# A nanobody interface on a bacterial RelE-family protein

A glutamate on one helix of the target, a protein from a bacterial RelE-family toxin-antitoxin system, stood out in the site studied here. Its negative charge lay beside a largely hydrophobic surface formed by helices and an adjoining strand. A nanobody directed at this site was mutated in steps, and each variant was compared with the parent sequence, meaning the best design up to that point. Every effect on binding described here, like every structure, was predicted by computation rather than measured.

Target sequence: MNKDYEIHYLPLFQDDLMKTVYYISNILENPDAALKLVDDVEKVILKRSQNPLSFEPFRSKHKRKHSYYRIYIRNYVIFYVVIGNVMEVRRFLYNKRDISEYL

Starting nanobody: QVQLVETGGGLVQPGGSLRLSCTASGFLFGFSEMNWVRQAPGKGLEWLSSISDDGSTTLYADSVKGRFTISRDNAKNTLYLQMNSLQPDDTAVYFCAKSRPGGPLGDYQYWGQGTQVTVSS

Backbone model:
């Protein structure tokens, strides 16, 4: 059973992603890999939006109004919350950082 | 769910102007090459213009160069087409479309429903 979730991308998520895309494309001089990453990120988010609440929430030390959820992709993690029928995509972070500081 | 919604079409006299808008949701609009395409009655699809993800590069079909201007506002997830000096041959349904990453021109991943533009006396 699929619900139609709206997907909202926070500016901070887009800024996070842009920094990584810039690094891969311009510093590592591999624009094809950067393009592939953007495509893959979009695909995993769209797939998750079909059932965004069916995965284990992220365990956080902070008290929050909304549970955070994770999507793992390559060496990165995407954090989102669900507010009503909206899947709000909040962060794109390198995996294994102390992510509580960035949330 | 991905959505592209065109607005701003209508009836205009020859020589007139219209500005079309396309509001995007569900995909990474600010990372996407975007396009305007039209279909005149009984005709095939005609590519009109493309704009890069950051808006720095624009391309135009010869048929509209100098009369049409593509632009985007990534903060509003909105694509625009300013159409000046409209003529009856510009009568068509106008679509916004997202390019498939790495694909050739004409390979569009997402489409809007279109908006009707009619140029008539």

Residues were numbered sequentially along each chain, without an antibody numbering scheme. In the starting model, the binder met the target mainly through G26, F27, L28 and F31 of its CDR1 loop, while Y110 of CDR3 formed a hydrogen bond to that glutamate, target E42.

## CDR1 and CDR3 around the glutamate

The first step changed G to L at position 26 of the binder, where the glycine backbone formed a hydrogen bond with Y9 in the target strand. The mutation was predicted to weaken binding and was set aside. The variant could not be placed reliably on the target, so no contacts were available to explain the loss.

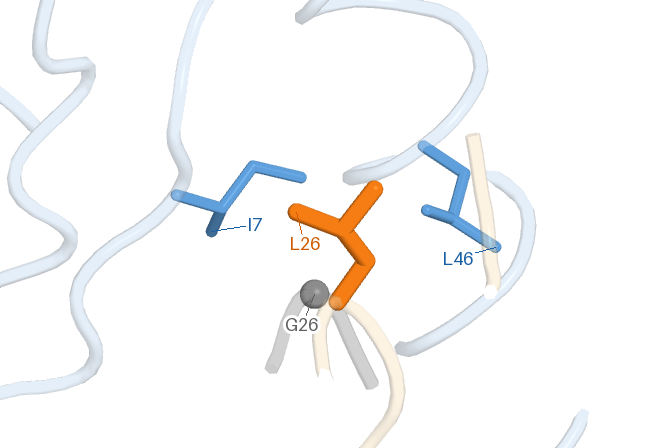
G to L at position 26 near target I7 and L46, with the old side chain in gray, the new one in orange and target residues in blue. Each close-up shows one of several predicted models, with close polar atoms joined by dashes; some don't hold up in repeat predictions, and the text doesn't count them.

Binder F27, the next residue of CDR1, rested against target E42, and the second step changed F to R at this position. Predicted affinity fell sharply, and the parent sequence stood. No dependable model of the complex emerged. Although arginine might seem a natural partner for glutamate, the phenyl ring may have provided a shape that a flexible, charged side chain could not reproduce.

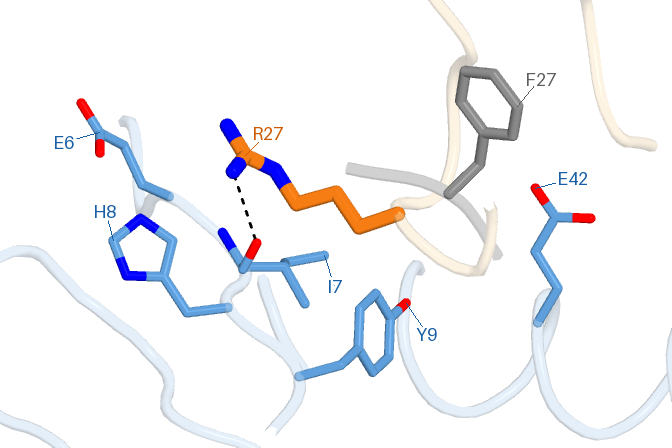
F to R at position 27, shown with target E6, I7, H8, Y9 and E42.

In CDR3, the third step changed Y to M at position 110, replacing the tyrosine that was hydrogen-bonded to target E42. This was expected to reduce affinity, and the tyrosine was kept. The variant's placement was uncertain. Methionine lacks both the hydroxyl and the aromatic ring, and either absence could have mattered.

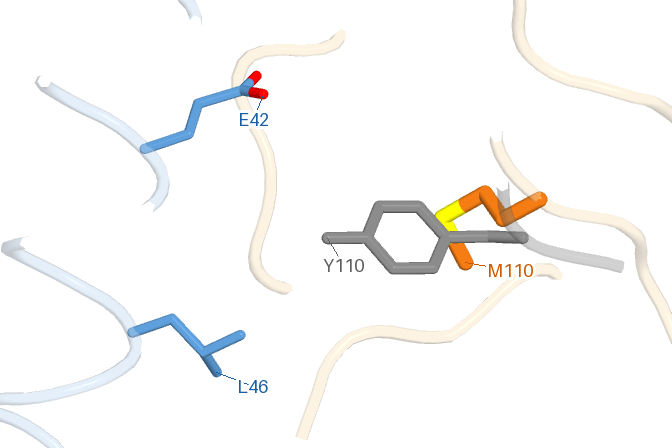
Y to M at position 110, beside target E42 and L46.

The fourth step combined G to E at position 30 in CDR1 with D to S at position 107 in CDR3. Neither original residue touched the target consistently. The pair was predicted to be strongly deleterious and was discarded. With no trustworthy complex to inspect, the cause remained open: an added charge in CDR1 or an altered CDR3 conformation might have been responsible.

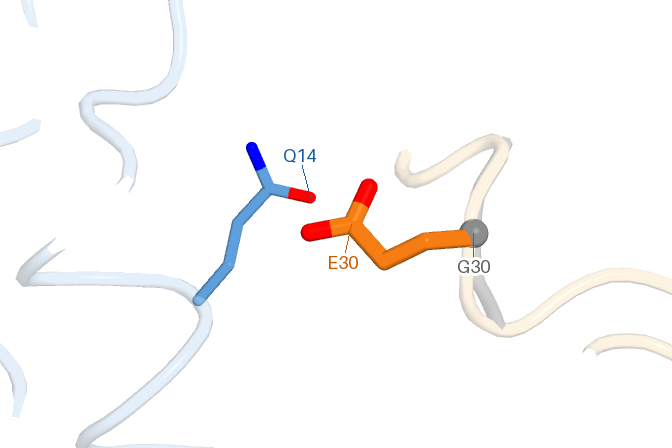
G to E at position 30 near target Q14, with the variant superimposed on the parent's pose.

The fifth step exchanged K for R at position 98, a CDR3 residue that only grazed target E42. The exchange was predicted to weaken binding, so lysine remained. The bound arrangement was too uncertain to interpret, but the result suggested that preserving positive charge was not enough, perhaps because the broader guanidinium group fitted less well.

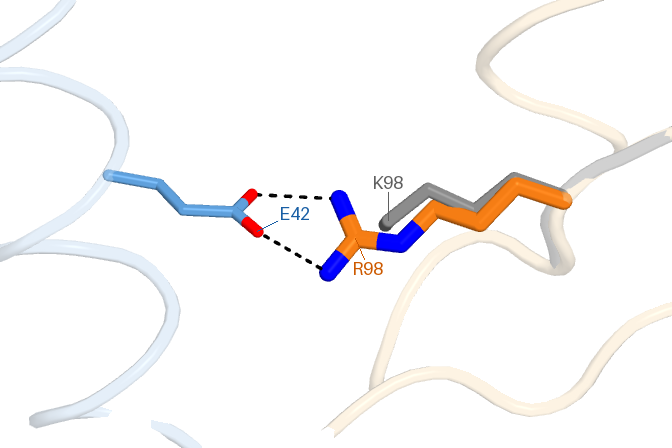
K to R at position 98, shown with target E42.

## CDR1 along the helices and strand

Binder L28 lay against target Y9 and E42, and its backbone formed a hydrogen bond to E42. The sixth step changed L to K at this position. A large fall in predicted affinity followed, leaving the parent sequence in place. No reliable binding mode was found. The leucine's surroundings included target F13, L17, V38 and V41, and burying a charged amine among such nonpolar groups would probably have been costly.

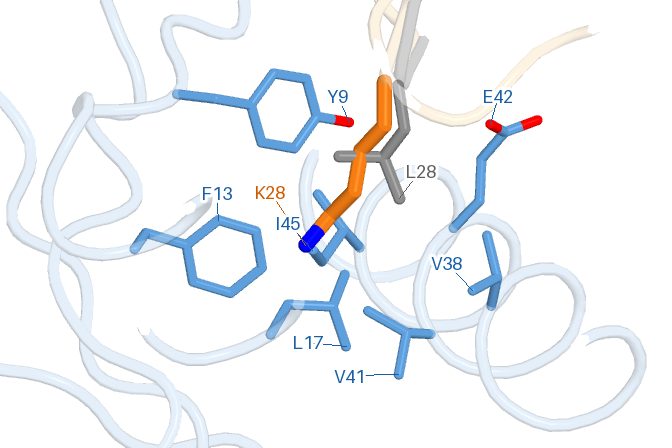
L to K at position 28, overlaid on the parent's pose among target Y9, F13, L17, V38, V41, E42 and I45.

The seventh step changed G to V at position 30, where glycine had no persistent contact with the target. This mutation was predicted to strengthen binding, and the variant became the parent sequence. The valine leaned against target Q14. Its small, branched side chain probably added contact surface that glycine could not supply, and may also have made the loop less flexible.

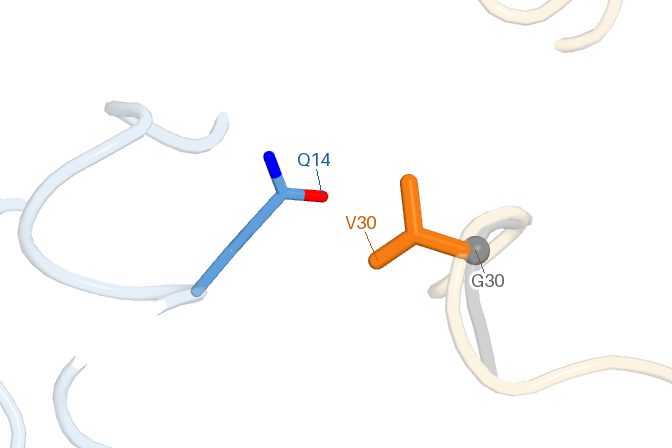
G to V at position 30, next to target Q14.

## The strand contact and the other loops

In the eighth step, G to L at position 26 was paired with D to G at position 53 in CDR2. Binder G26 held the backbone hydrogen bond to target Y9, whereas D53 had no regular partner on the target. Together the mutations were expected to reduce affinity, and neither was adopted. L26 kept the hydrogen bond and reached target E6 and I7, while G53 remained out of steady contact. The added contacts did not explain the decline. Glycine might have loosened CDR2, but its effect was not isolated.

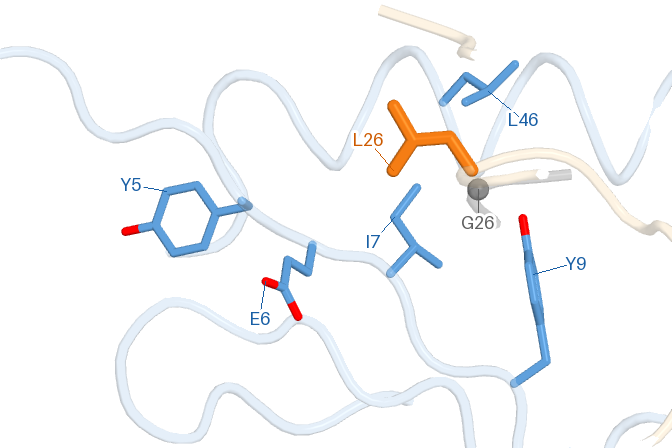
G to L at position 26, with target Y5, E6, I7, Y9 and L46.

The ninth step paired G to L at position 26 with P to R at position 101 in CDR3. In the parent, the glycine was bonded to target Y9 through its backbone, and the proline made no lasting target contact. Predicted affinity rose markedly, and both mutations joined V30 in the parent sequence. L26 touched target I7 and retained the bond to Y9. R101 stretched along target L35, V38 and D39 and formed salt bridges with D39 and E42. Elsewhere, binder V30 gained contact with target M18, and binder Y110 lost its hydrogen bond to E42. Arginine seemed well suited to this helix, with an aliphatic stem for the nonpolar residues and a cationic tip for the acids, although this step alone could not apportion the credit.

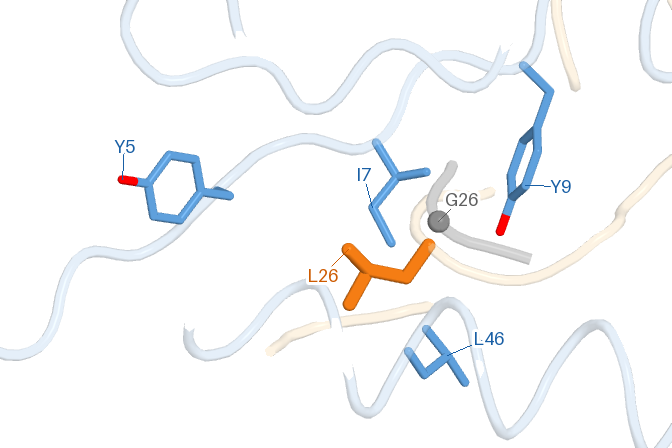
G to L at position 26, with target Y5, I7, Y9 and L46.

## The rim and the hydrophobic surface

At the rim of the interface, binder Q109 of CDR3 made only glancing contact with target E42. The tenth step changed Q to H at this position. The mutation was predicted to be deleterious and was not retained. Histidine brushed E42 just as lightly, so the contacts offered no explanation.

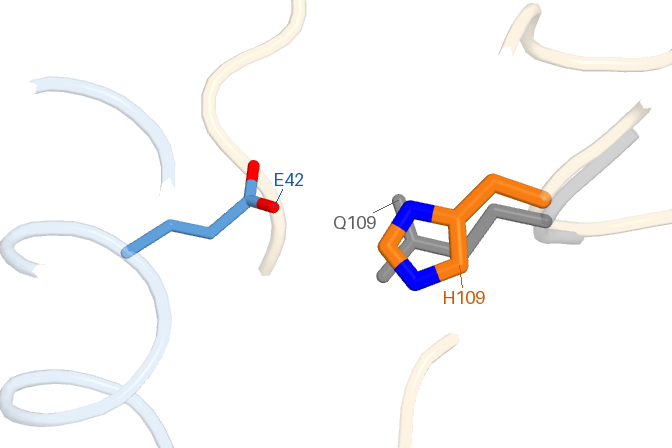
Q to H at position 109, near target E42.

The eleventh step changed L to V at position 26 and F to Y at position 31. The leucine had touched target I7 and bonded to Y9, and the phenylalanine had nestled among target Q14, L17, M18 and V38. The combination was predicted to weaken binding greatly and was dropped. V26 preserved the backbone bond but contacted target L46 instead of I7. Y31 stayed against L17, M18 and V38 and formed hydrogen bonds to the backbone of Q14 and M18, while binder V30 lost contact with M18. The new bonds may not have repaid the cost of burying a hydroxyl, though the shorter side chain at position 26 could also have contributed.

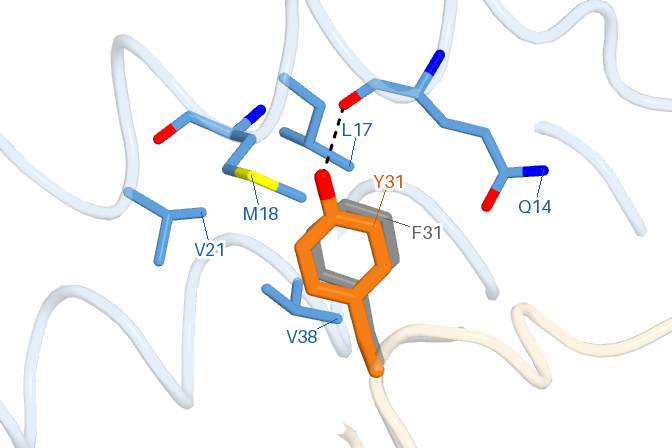
F to Y at position 31, among target Q14, L17, M18, V21 and V38.

The twelfth step altered adjacent CDR1 residues, F to M at position 27 and L to H at position 28. Both had lain against target E42, with the leucine also touching Y9 and bonding to E42 through its backbone. Affinity was expected to drop steeply, so the parent sequence was unchanged. The variant had no well-defined position on the target. Loss of the phenyl ring, a polar imidazole in hydrophobic surroundings, or both could have been the cause.

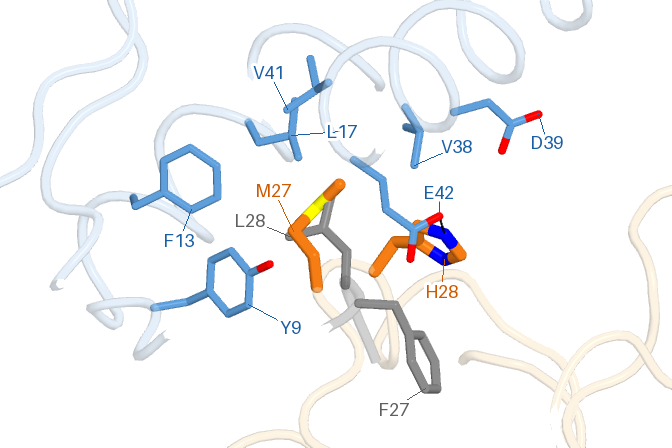
F to M at position 27 and L to H at position 28, with target Y9, F13, L17, V38, D39, V41 and E42.

## The acidic helix and the residues facing it

The thirteenth step changed R back to P at position 101, removing the side chain that lay along target L35, V38 and D39 and paired with the charges of D39 and E42. Predicted affinity fell substantially, and arginine was retained. Proline again had no stable target contact. Binder Y110 recovered its hydrogen bond to E42, while binder F31 lost contact with target Q14. Because L26 was present throughout, this comparison isolated position 101 and supported arginine as a major source of the ninth step's gain.

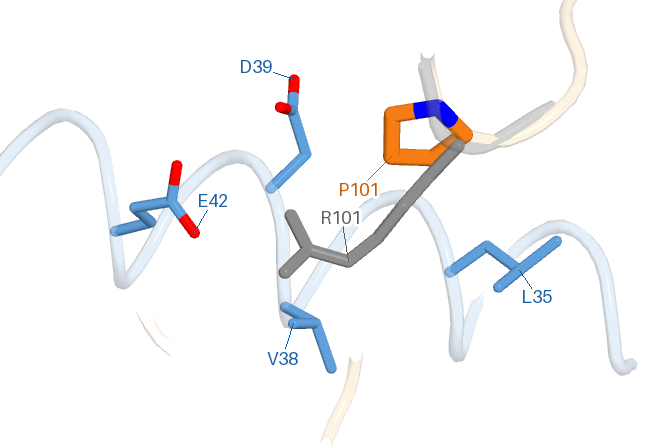
R to P at position 101, facing target L35, V38, D39 and E42.

The fourteenth step revisited Y to M at position 110, where the tyrosine now only skimmed target L46. The mutation was predicted to be strongly deleterious and was rejected. Methionine had no steady contact of its own, and binder F27, V30 and R101 lost their contacts with target E42, M18 and V38, respectively. These scattered losses suggested that the tyrosine helped to position both loops, a role that could also account for the third step.

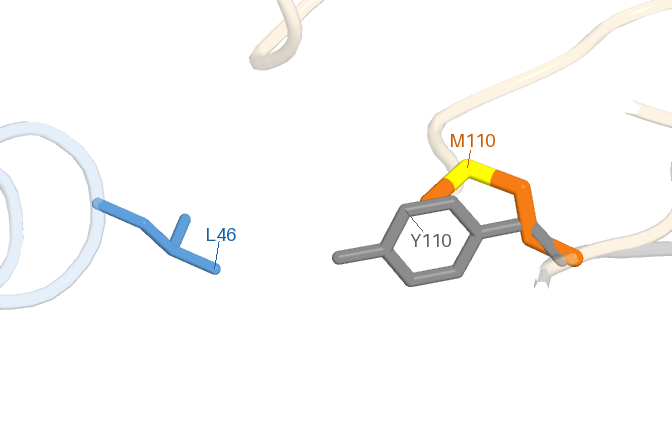
Y to M at position 110, near target L46.

The fifteenth step combined F to R at position 27 with R to A at position 101. The phenylalanine had rested on target E42, and the arginine had spanned L35, V38, D39 and E42. This pair was expected to reduce affinity severely and was not carried forward. No credible complex was obtained. The result was consistent with the second and thirteenth steps, and implied that an arginine in CDR1 could not stand in for the one in CDR3.

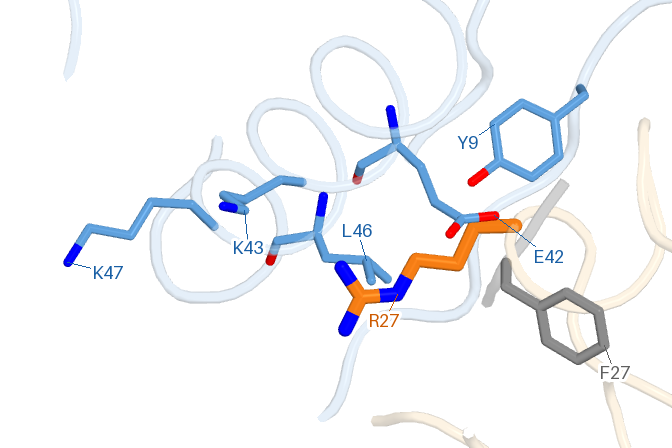
F to R at position 27, superimposed on the parent's pose with target Y9, E42, K43, L46 and K47.

The sixteenth step changed F to Y at position 27, adding a hydroxyl to the ring that lay against target E42. Binding was predicted to weaken greatly, and phenylalanine was kept. The variant could not be positioned with confidence, so the cause was unclear. Together with the arginine result, it hinted that this position tolerated polar groups poorly, perhaps because the ring helped to organize CDR1.

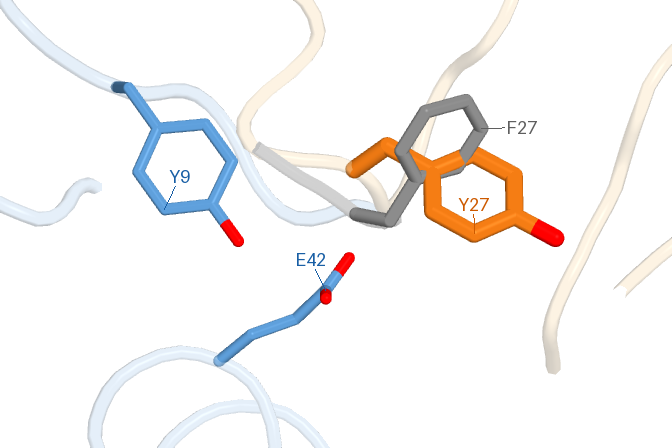
F to Y at position 27, beside target Y9 and E42.

## The interface as a whole

The best design overall arose in the ninth step and carried G to L at position 26, G to V at position 30 and P to R at position 101. Its predicted affinity was far higher than that of the starting nanobody, and its interface was modelled with confidence.

Final nanobody: QVQLVETGGGLVQPGGSLRLSCTASLFLFVFSEMNWVRQAPGKGLEWLSSISDDGSTTLYADSVKGRFTISRDNAKNTLYLQMNSLQPDDTAVYFCAKSRRGGPLGDYQYWGQGTQVTVSS

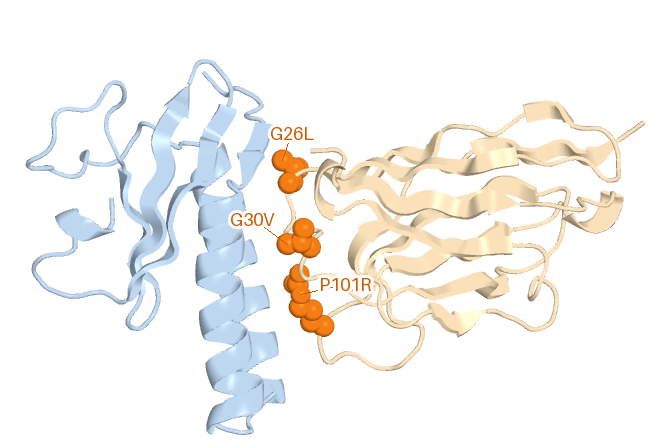
The final complex, with the target in pale blue, the binder in pale orange and the side chains that differ from the start as orange spheres.

The predictions favored a binder with a nonpolar CDR1: phenylalanine at position 27 against target E42, leucine at 28 against Y9 and E42, a small hydrophobic residue such as valine at 30 against Q14 and M18, and phenylalanine at 31 among Q14, L17, M18 and V38. Backbone hydrogen bonds from positions 26 and 28 tied this loop to Y9 and E42. Leucine at 26 added contact with target I7, but was never shown to be beneficial by itself. In CDR3, the predictions favored arginine at 101, covering target L35 and V38 while bridging D39 and E42, and tyrosine at 110, probably as a structural support.

They argued against charged or more polar side chains in CDR1, most clearly at positions 27 and 28, and more tentatively at 30 and 31, where such mutations were tested only alongside others. Even modest replacements of the peripheral K98 and Q109 lowered predicted affinity. The preferred binder thus met the hydrophobic surface with hydrophobic side chains and reached the acidic helix with a long, positively charged one from CDR3.